Nanobody design against a PIN family toxin

The target was a putative toxin-antitoxin system toxin component, PIN family, from Candidatus Roizmanbacteria.

Target sequence: MIKVVLDTNIIVSAIVFGGKPRDIIYLIQEGKVQAFVSSFILYELKEVLTKKFNFNDEKLSEVEDLINKNFVSVSPKDSLKMIKSYPIDNKILEVAVESKADYLITGDKKHILPLKKIRKTKIVLAEEFLLTIKKGRSL

Starting nanobody, numbered sequentially rather than by an antibody scheme: EVQLVESGGGQVETGGSLRLSCQASGSLFSHMDLAWFRQRPGKEREFVATITGLLSLATYGSSVKGRFTISRDNAKSTVYLQMNSLKPEDTAVYYCYAVVWGRESWGQGTQVTVSS

Backbone model:
């Protein structure tokens, strides 16, 4: 099963705006793709939804339930201090390394996407990921 | 392909209420983003309301906000449009719309006529 990590803004886009990020969430809900998250990513997600999108406690609880039901939680053991990107961005990279993800899906064209890869994890846009899945299997 | 069947259209007086329903065929209704569009006489099709598959987040066109309510019932594979405080300007063919996996589907439309 393909293993993925979604950066926080991909999850925000899936919840709030839709499009390619939402299609990926549906693949995860259907069990066709295995997704990983950390407590830091979940915290950051709730902070963005609260502060930028005015989600109340009831909606935030629904988001947490969605994540807990469909994502596998990991706690990265290795801080990987050798990763010299912005310190906050290291948190997503640590999840990708810890989970041995096949893909890290991000829209961050400035800091994360230019890395192309970390260990075996390929770093791609949501559209690029979906094209890969389409070629590898019938949707 | 998703098939969409609207119902609940009809004739109603100004100030009245009407509830449109749209039943979707196929699996994965809970993943569909659903919307209502309308086409008024002599006008292009325009957005009315949408409700996301994920977390059922609703958004409305400015001309209907506060008067119309979109909702969904995943168990019945049905999306609804509750239309209150109807005006003659709401007279239109109302279309159900669904998106899943980037694929769009449209219903045949149902006529709503609001008389003075």
């Amino acid at each position: 099963m393909i293993k993925v990590v979604l950066d926080t803004n991909i999850i925000v886009s899936a919840i709030v705006f839709g499009g390619k990020p939402r299609d990926i969430i549906y693949l995860i809900q259907e069990g066709k793709v295995q997704a990983f998250v950390s407590s830091f990513i979940l915290y950051e997600l709730k902070e963005v939804l609260t502060k930028k999108f005015n989600f109340n406690d009831e909606k935030l609880s629904e988001v947490e339930d969605l994540i807990n039901k469909n994502f596998v939680s990991v706690s990265p053991k290795d801080s990987l201090k050798m990763i010299k990107s912005y310190p906050i961005d290291n948190k997503i990279l640590e999840v990708a390394v810890e989970s041995k993800a096949d893909y890290l899906i991000t829209g961050d064209k400035k800091h994360i996407l230019p890395l192309k890869k970390i260990r075996k994890t390929k770093i791609v846009l949501a559209e690029e990921f979906l094209l890969t899945i389409k070629k590898g299997r019938s949707l | 392909e998703v098939q969409l069947v609207e119902s609940g259209g009809g004739q109603v007086e100004t100030g009245g209420s009407l509830r449109l329903s749209c039943q979707a065929s196929g699996s994965l209704f809970s993943h569909m983003d659903l919307a209502w569009f309308r086409q008024r006489p002599g006008k292009e099709r325009e957005f009315v309301a949408t409700i996301t598959g994920l977390l059922s987040l609703a958004t409305y066109g400015s001309s209907v906000k506060g008067r119309f309510t979109i909702s969904r019932d995943n168990a019945k594979s049905t999306v609804y449009l509750q239309m209150n405080s109807l005006k003659p300007e709401d007279t239109a063919v109302y279309y159900c719309y669904a998106v899943v996996w980037g694929r769009e589907s449209w219903g045949q439309g149902t006529q709503v006529t609001v008389s003075s």

Every structure and outcome here is a computer prediction, not a measurement at the bench.

Round 1. L54Y put a larger, aromatic side chain into the binder's CDR2. Leu54 had no assignable contacts, because the starting design, the first template, could not be placed reliably on the target. The variant scored below it and was dropped. Its placement was also uncertain, so contacts could not explain the difference.

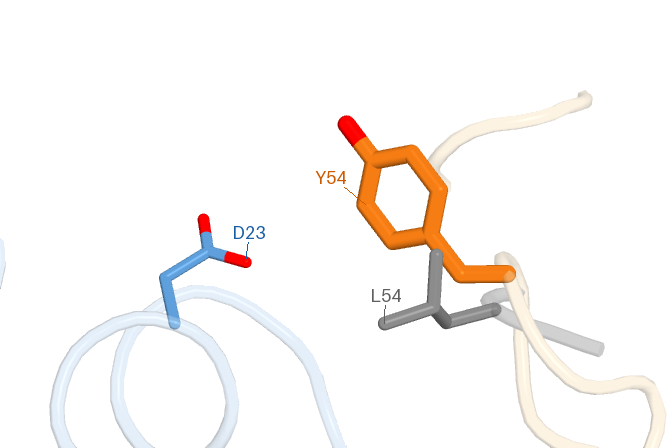
L54Y near target Asp23, with the old side chain in gray, the new one in orange and target residues in blue. These views use one predicted model apiece and draw its polar contacts as dashes; some don't hold up in repeat predictions, and the text doesn't count them.

Round 2. L55F changed the neighbouring Leu55, whose contacts were likewise unknown. The predicted effect was positive, and the variant became the template. A defined pose emerged, with binder Phe55 against target Ile15, Glu62, Val63 and Leu66 and a backbone hydrogen bond to Lys59. The broader ring probably filled this largely hydrophobic helical patch better than leucine.

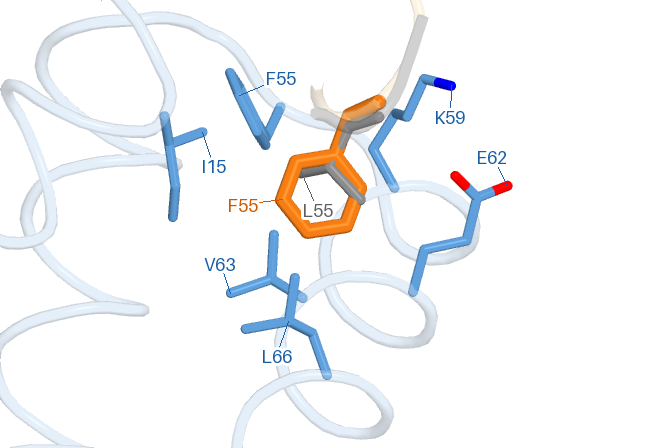
L55F among target Ile15, Lys59, Glu62, Val63 and Leu66.

Round 3. W101E replaced a CDR3 tryptophan that lay against target Asp23, Tyr26 and Leu27. Computed binding went down sharply, and the template was retained. No reliable pose remained. Glutamate probably gave up nonpolar contact while bringing a negative charge close to target Asp23.

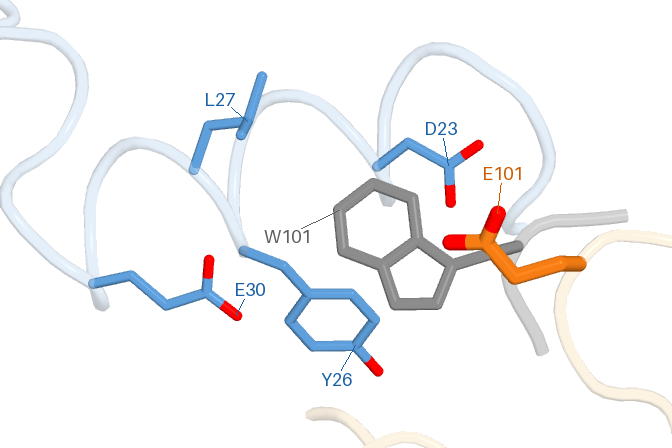
W101E with target Asp23, Tyr26, Leu27 and Glu30.

Round 4. H31F altered CDR1, where His31 rested on target Tyr26 and made a backbone hydrogen bond to it. The modelled interaction got much weaker, and the edit was discarded. The binder's placement became uncertain, suggesting that a ring alone could not stand in for polar histidine.

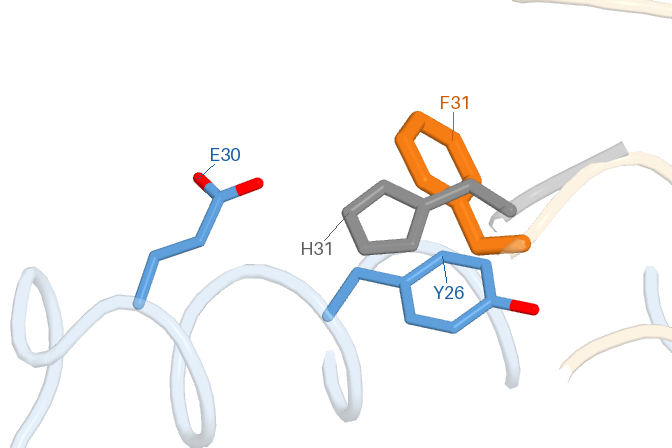
H31F beside target Tyr26 and Glu30.

Round 5. H31S exchanged the same histidine, on target Tyr26, for a small polar residue. This scored far below the template and was not kept. Again there was no dependable pose; serine may have been too short to preserve the packing.

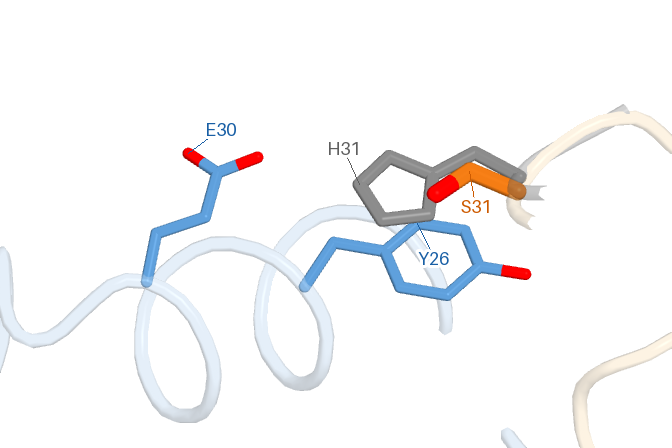
H31S beside target Tyr26 and Glu30.

Round 6. H31R put a long, positively charged side chain where His31 met target Tyr26. Computed binding went up greatly, giving a new template. Arg31 kept both interactions with Tyr26 and added packing and a salt bridge with target Glu30. Reach combined with complementary charge, which neither phenylalanine nor serine offered, was the likely reason.

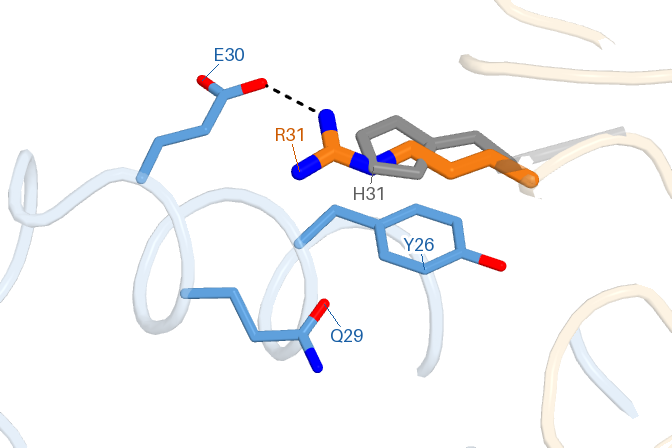
H31R with target Tyr26, Gln29 and Glu30.

Round 7. T52V, L57Y and V99T were made together. In CDR2, Thr52 grazed target Val16 and Arg22, and Leu57 touched target Ile15 and Phe55; Val99 in CDR3 had no consistent partner. The modelled interaction got stronger, and all three entered the template. Val52 now met target Phe17 and Gly18, Tyr57 covered target Val16, Phe53 and Phe55, and Thr99 made a backbone hydrogen bond to target Arg22. Binder Asp33 gained contact with Arg22 and a hydrogen bond to the target's Gly19 backbone, while binder Leu54 traded target Leu66 for Ala14. Better nonpolar packing may have seated the loops more closely, but no single edit could be credited.

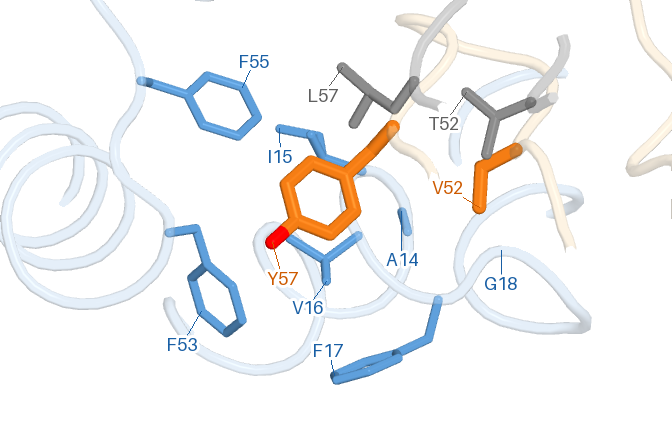
L57Y and T52V with target Val16, Phe17, Gly18, Phe53 and Phe55.

Round 8. D33F, L54I, Y57D and V100R spanned all three CDRs. Asp33 bonded to target Gly19 and formed a salt bridge with target Arg22, which binder Val100 also touched. Leu54 sat among target Ala14, Ile15, Arg22, Ile25 and Tyr26, and Tyr57 on target Val16, Phe53 and Phe55. The predicted effect was strongly negative, so the template stood. The pose became unreliable. Losing the salt bridge, adding positive charge near Arg22 and placing an acid on a hydrophobic patch were all plausible causes.

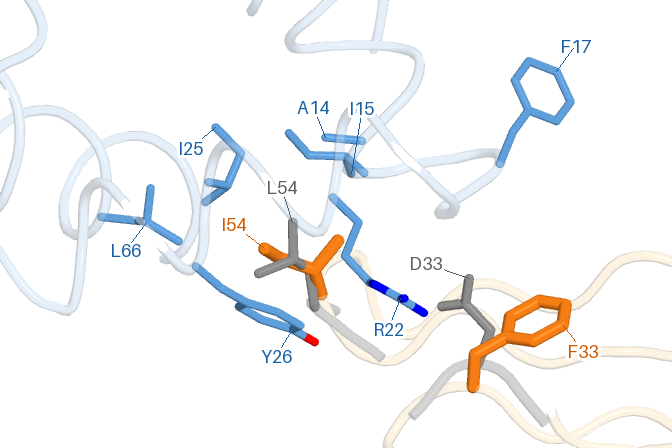
L54I and D33F with target Ala14, Ile15, Phe17, Arg22, Ile25 and Tyr26.

Round 9. L54I, S56V and T99L changed Leu54, nestled between target Ile15 and Tyr26, Ser56, which had no lasting contact, and Thr99, whose backbone bonded to target Arg22. The variant scored far below the template and was set aside. It had no trustworthy pose. Isoleucine, which branches nearer the backbone, may have fitted the leucine site poorly, although its effect was not isolated.

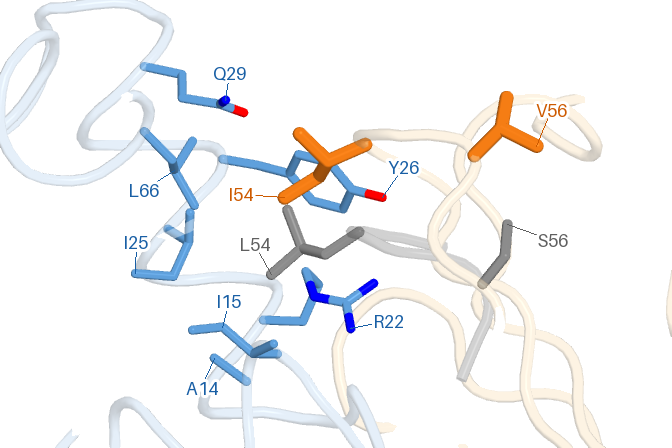
L54I and S56V with target Ala14, Ile15, Arg22, Ile25 and Tyr26.

Round 10. G53A, A58I, V100L and W101M were combined. Gly53 brushed target Tyr26, Ala58 had no regular partner, and Val100 touched target Arg22. Trp101 lay on target Asp23, Tyr26 and Leu27, with a backbone hydrogen bond to Asp23. Computed binding went up, and this became the template. Leu100 now touched Tyr26, while Met101 kept the interactions with Asp23 and Leu27. Ala53 only skimmed Arg22 and Tyr26, Ile58 stayed unengaged, and binder Val52 lost target Gly18. The two CDR3 residues may have shared the helix surface more comfortably, but the contacts gave no clear explanation.

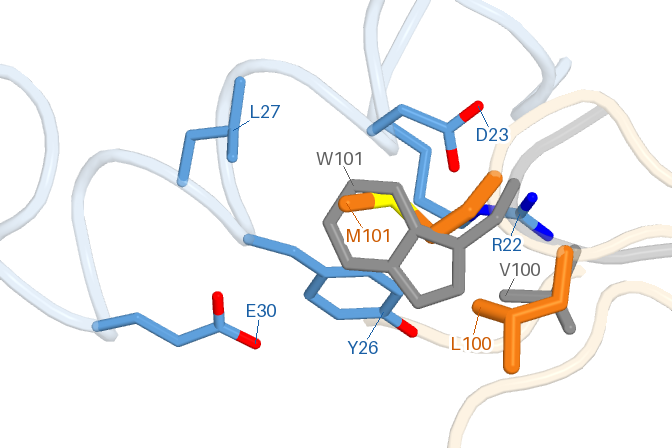
W101M and V100L with target Arg22, Asp23, Tyr26 and Leu27.

Round 11. M32Q replaced a CDR1 methionine in marginal contact with target Arg22 and Tyr26. The predicted effect was about neutral, and the template kept Met32. Gln32 grazed Arg22, and binder Arg31 gained a backbone hydrogen bond to that residue. Either side chain seemed too peripheral to matter much.

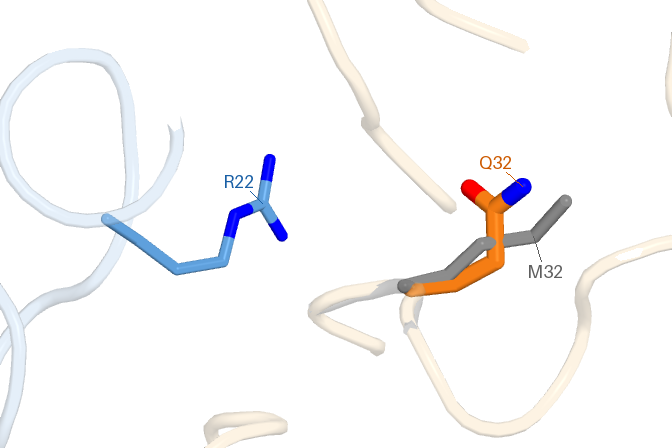
M32Q near target Arg22.

Round 12. R31L, F55L and Y57L put leucine at three binder positions. Arg31 had engaged target Tyr26 and Glu30, Phe55 the patch around target Val63, and Tyr57 target Val16, Phe53 and Phe55. The set was expected to hurt severely and was rejected. No definite pose survived, probably because a salt bridge and two aromatic contacts were removed at once.

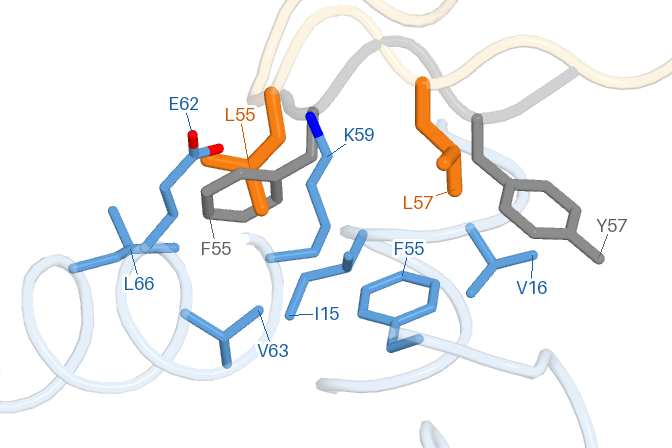
F55L and Y57L with target Ile15, Val16, Phe55, Val63 and Leu66.

Round 13. A53T, L54R and Y57N made CDR2 more polar. Ala53 had lightly touched target Arg22 and Tyr26, while Leu54 and Tyr57 covered the surfaces around target Ile15 and Val16. The modelled interaction got far weaker, leaving the template unchanged. The binder could not be placed with confidence. Arginine and asparagine were probably poor partners for those nonpolar surfaces, though the edits were not separated.

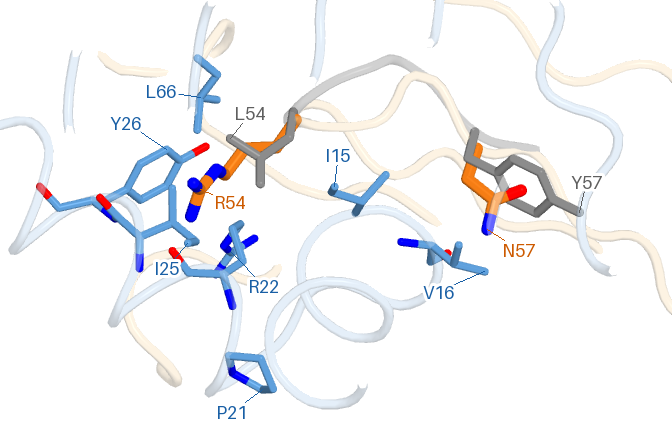
L54R and Y57N with target Ile15, Val16, Arg22, Ile25 and Tyr26.

Round 14. F55G, T99N and M101F changed the binder's ring on target Ile15, Val63 and Leu66, its threonine at target Arg22, and its methionine on target Asp23 and Leu27. Computed binding fell steeply, and none was carried forward. The pose was unresolved. Removing the side chain at position 55 was a likely cause, but the CDR3 edits may have contributed.

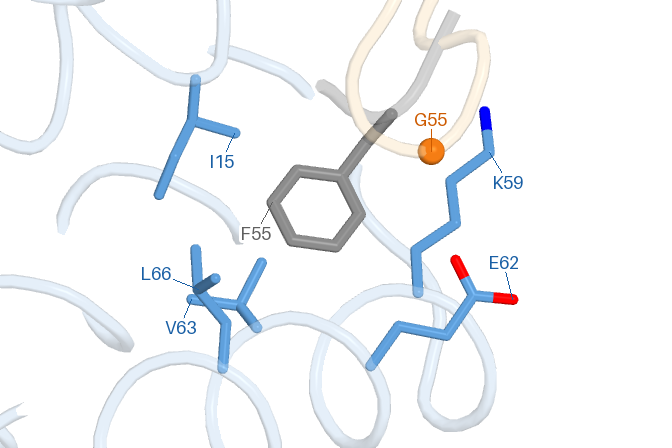
F55G with target Ile15, Lys59, Glu62, Val63 and Leu66.

Round 15. F55K alone replaced the binder's ring against target Ile15, Glu62, Val63 and Leu66. It scored far below the template and was dropped. There was no reliable pose. Although lysine could in principle pair with Glu62, the site appeared to need a broad hydrophobic group.

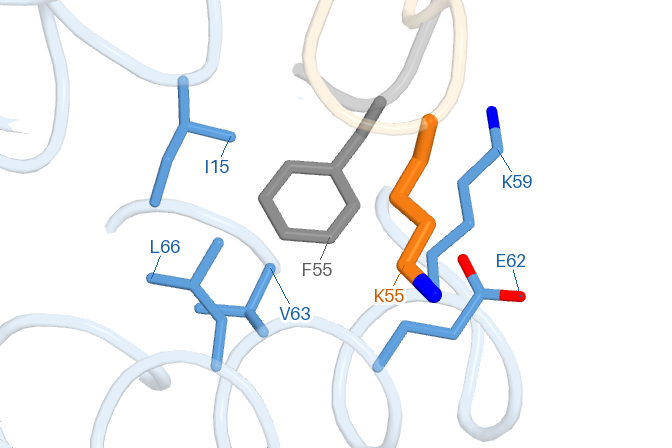
F55K with target Ile15, Lys59, Glu62, Val63 and Leu66.

Round 16. D33L removed the CDR1 carboxylate that paired with target Arg22 and the Gly19 backbone. The predicted effect was large and negative, so Asp33 stayed. The complex lost its defined arrangement, presumably because leucine, though similar in shape, could form neither polar interaction.

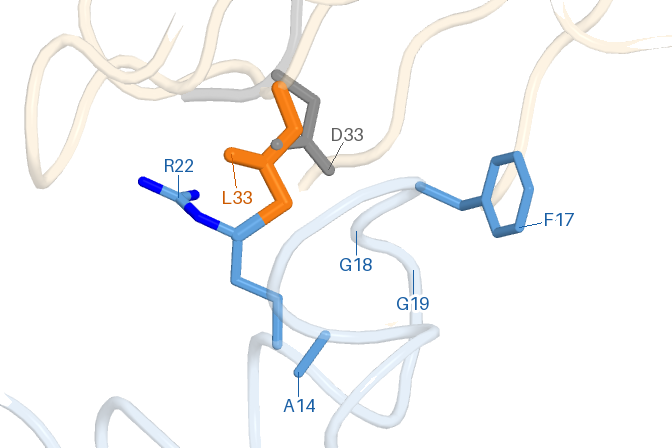
D33L with target Phe17, Gly18, Gly19 and Arg22.

Round 17. Y57S shortened the binder residue lying on target Val16, Phe53 and Phe55. The modelled interaction got much weaker, and the template was kept. A pose persisted: Ser57 touched Val16 and hydrogen bonded to the target's Ile15 backbone, but reached neither phenylalanine. Binder Leu54 lost target Ile15, while binder Val52 regained target Gly18. The new hydrogen bond apparently could not make up for the lost aromatic packing.

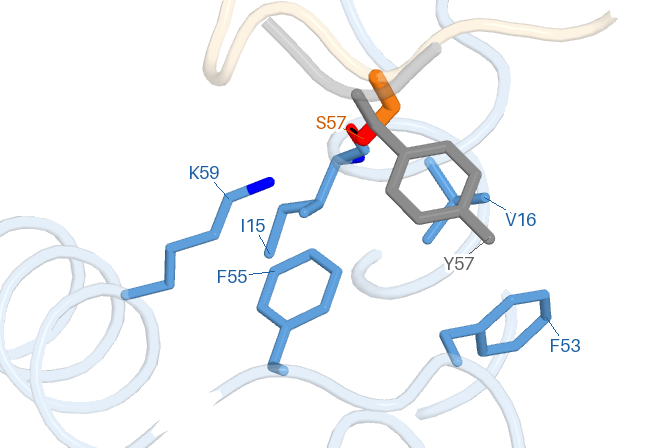
Y57S with target Ile15, Val16, Phe53 and Phe55.

The best design was the template from round 10, which scored far above the start. It carried H31R, T52V, G53A, L55F, L57Y, A58I, V99T, V100L and W101M.

Final sequence: EVQLVESGGGQVETGGSLRLSCQASGSLFSRMDLAWFRQRPGKEREFVATIVALFSYITYGSSVKGRFTISRDNAKSTVYLQMNSLKPEDTAVYYCYATLMGRESWGQGTQVTVSS

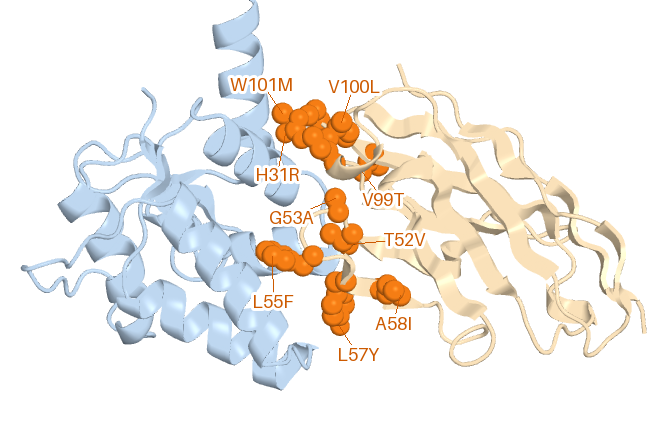
The final complex, with the target pale blue, the binder pale orange and side chains that differ from the start as orange spheres.

The predictions favored a hydrophobic CDR2. Binder position 55 preferred an aromatic ring against target Ile15, Val63 and Leu66, and position 57 another against target Val16, Phe53 and Phe55. Beside them, binder Leu54 filled the site lined by target Ala14, Ile15, Ile25 and Tyr26, and binder Val52 met target Phe17.

In CDR1 they favored complementary charges, with Arg31 facing target Glu30 and Asp33 facing target Arg22. CDR3 supplied nonpolar Leu100 and Met101 against target Tyr26 and Leu27, along with backbone hydrogen bonds from Thr99 to target Arg22 and from Met101 and Gly102 to target Asp23. The choices at binder positions 52, 99 and 100, and methionine at 101, rested only on combined edits.

The clearest things to avoid in the binder were leucine or lysine at 55, serine at 57, glutamate at 101, phenylalanine or serine at 31, and a nonpolar residue in place of Asp33.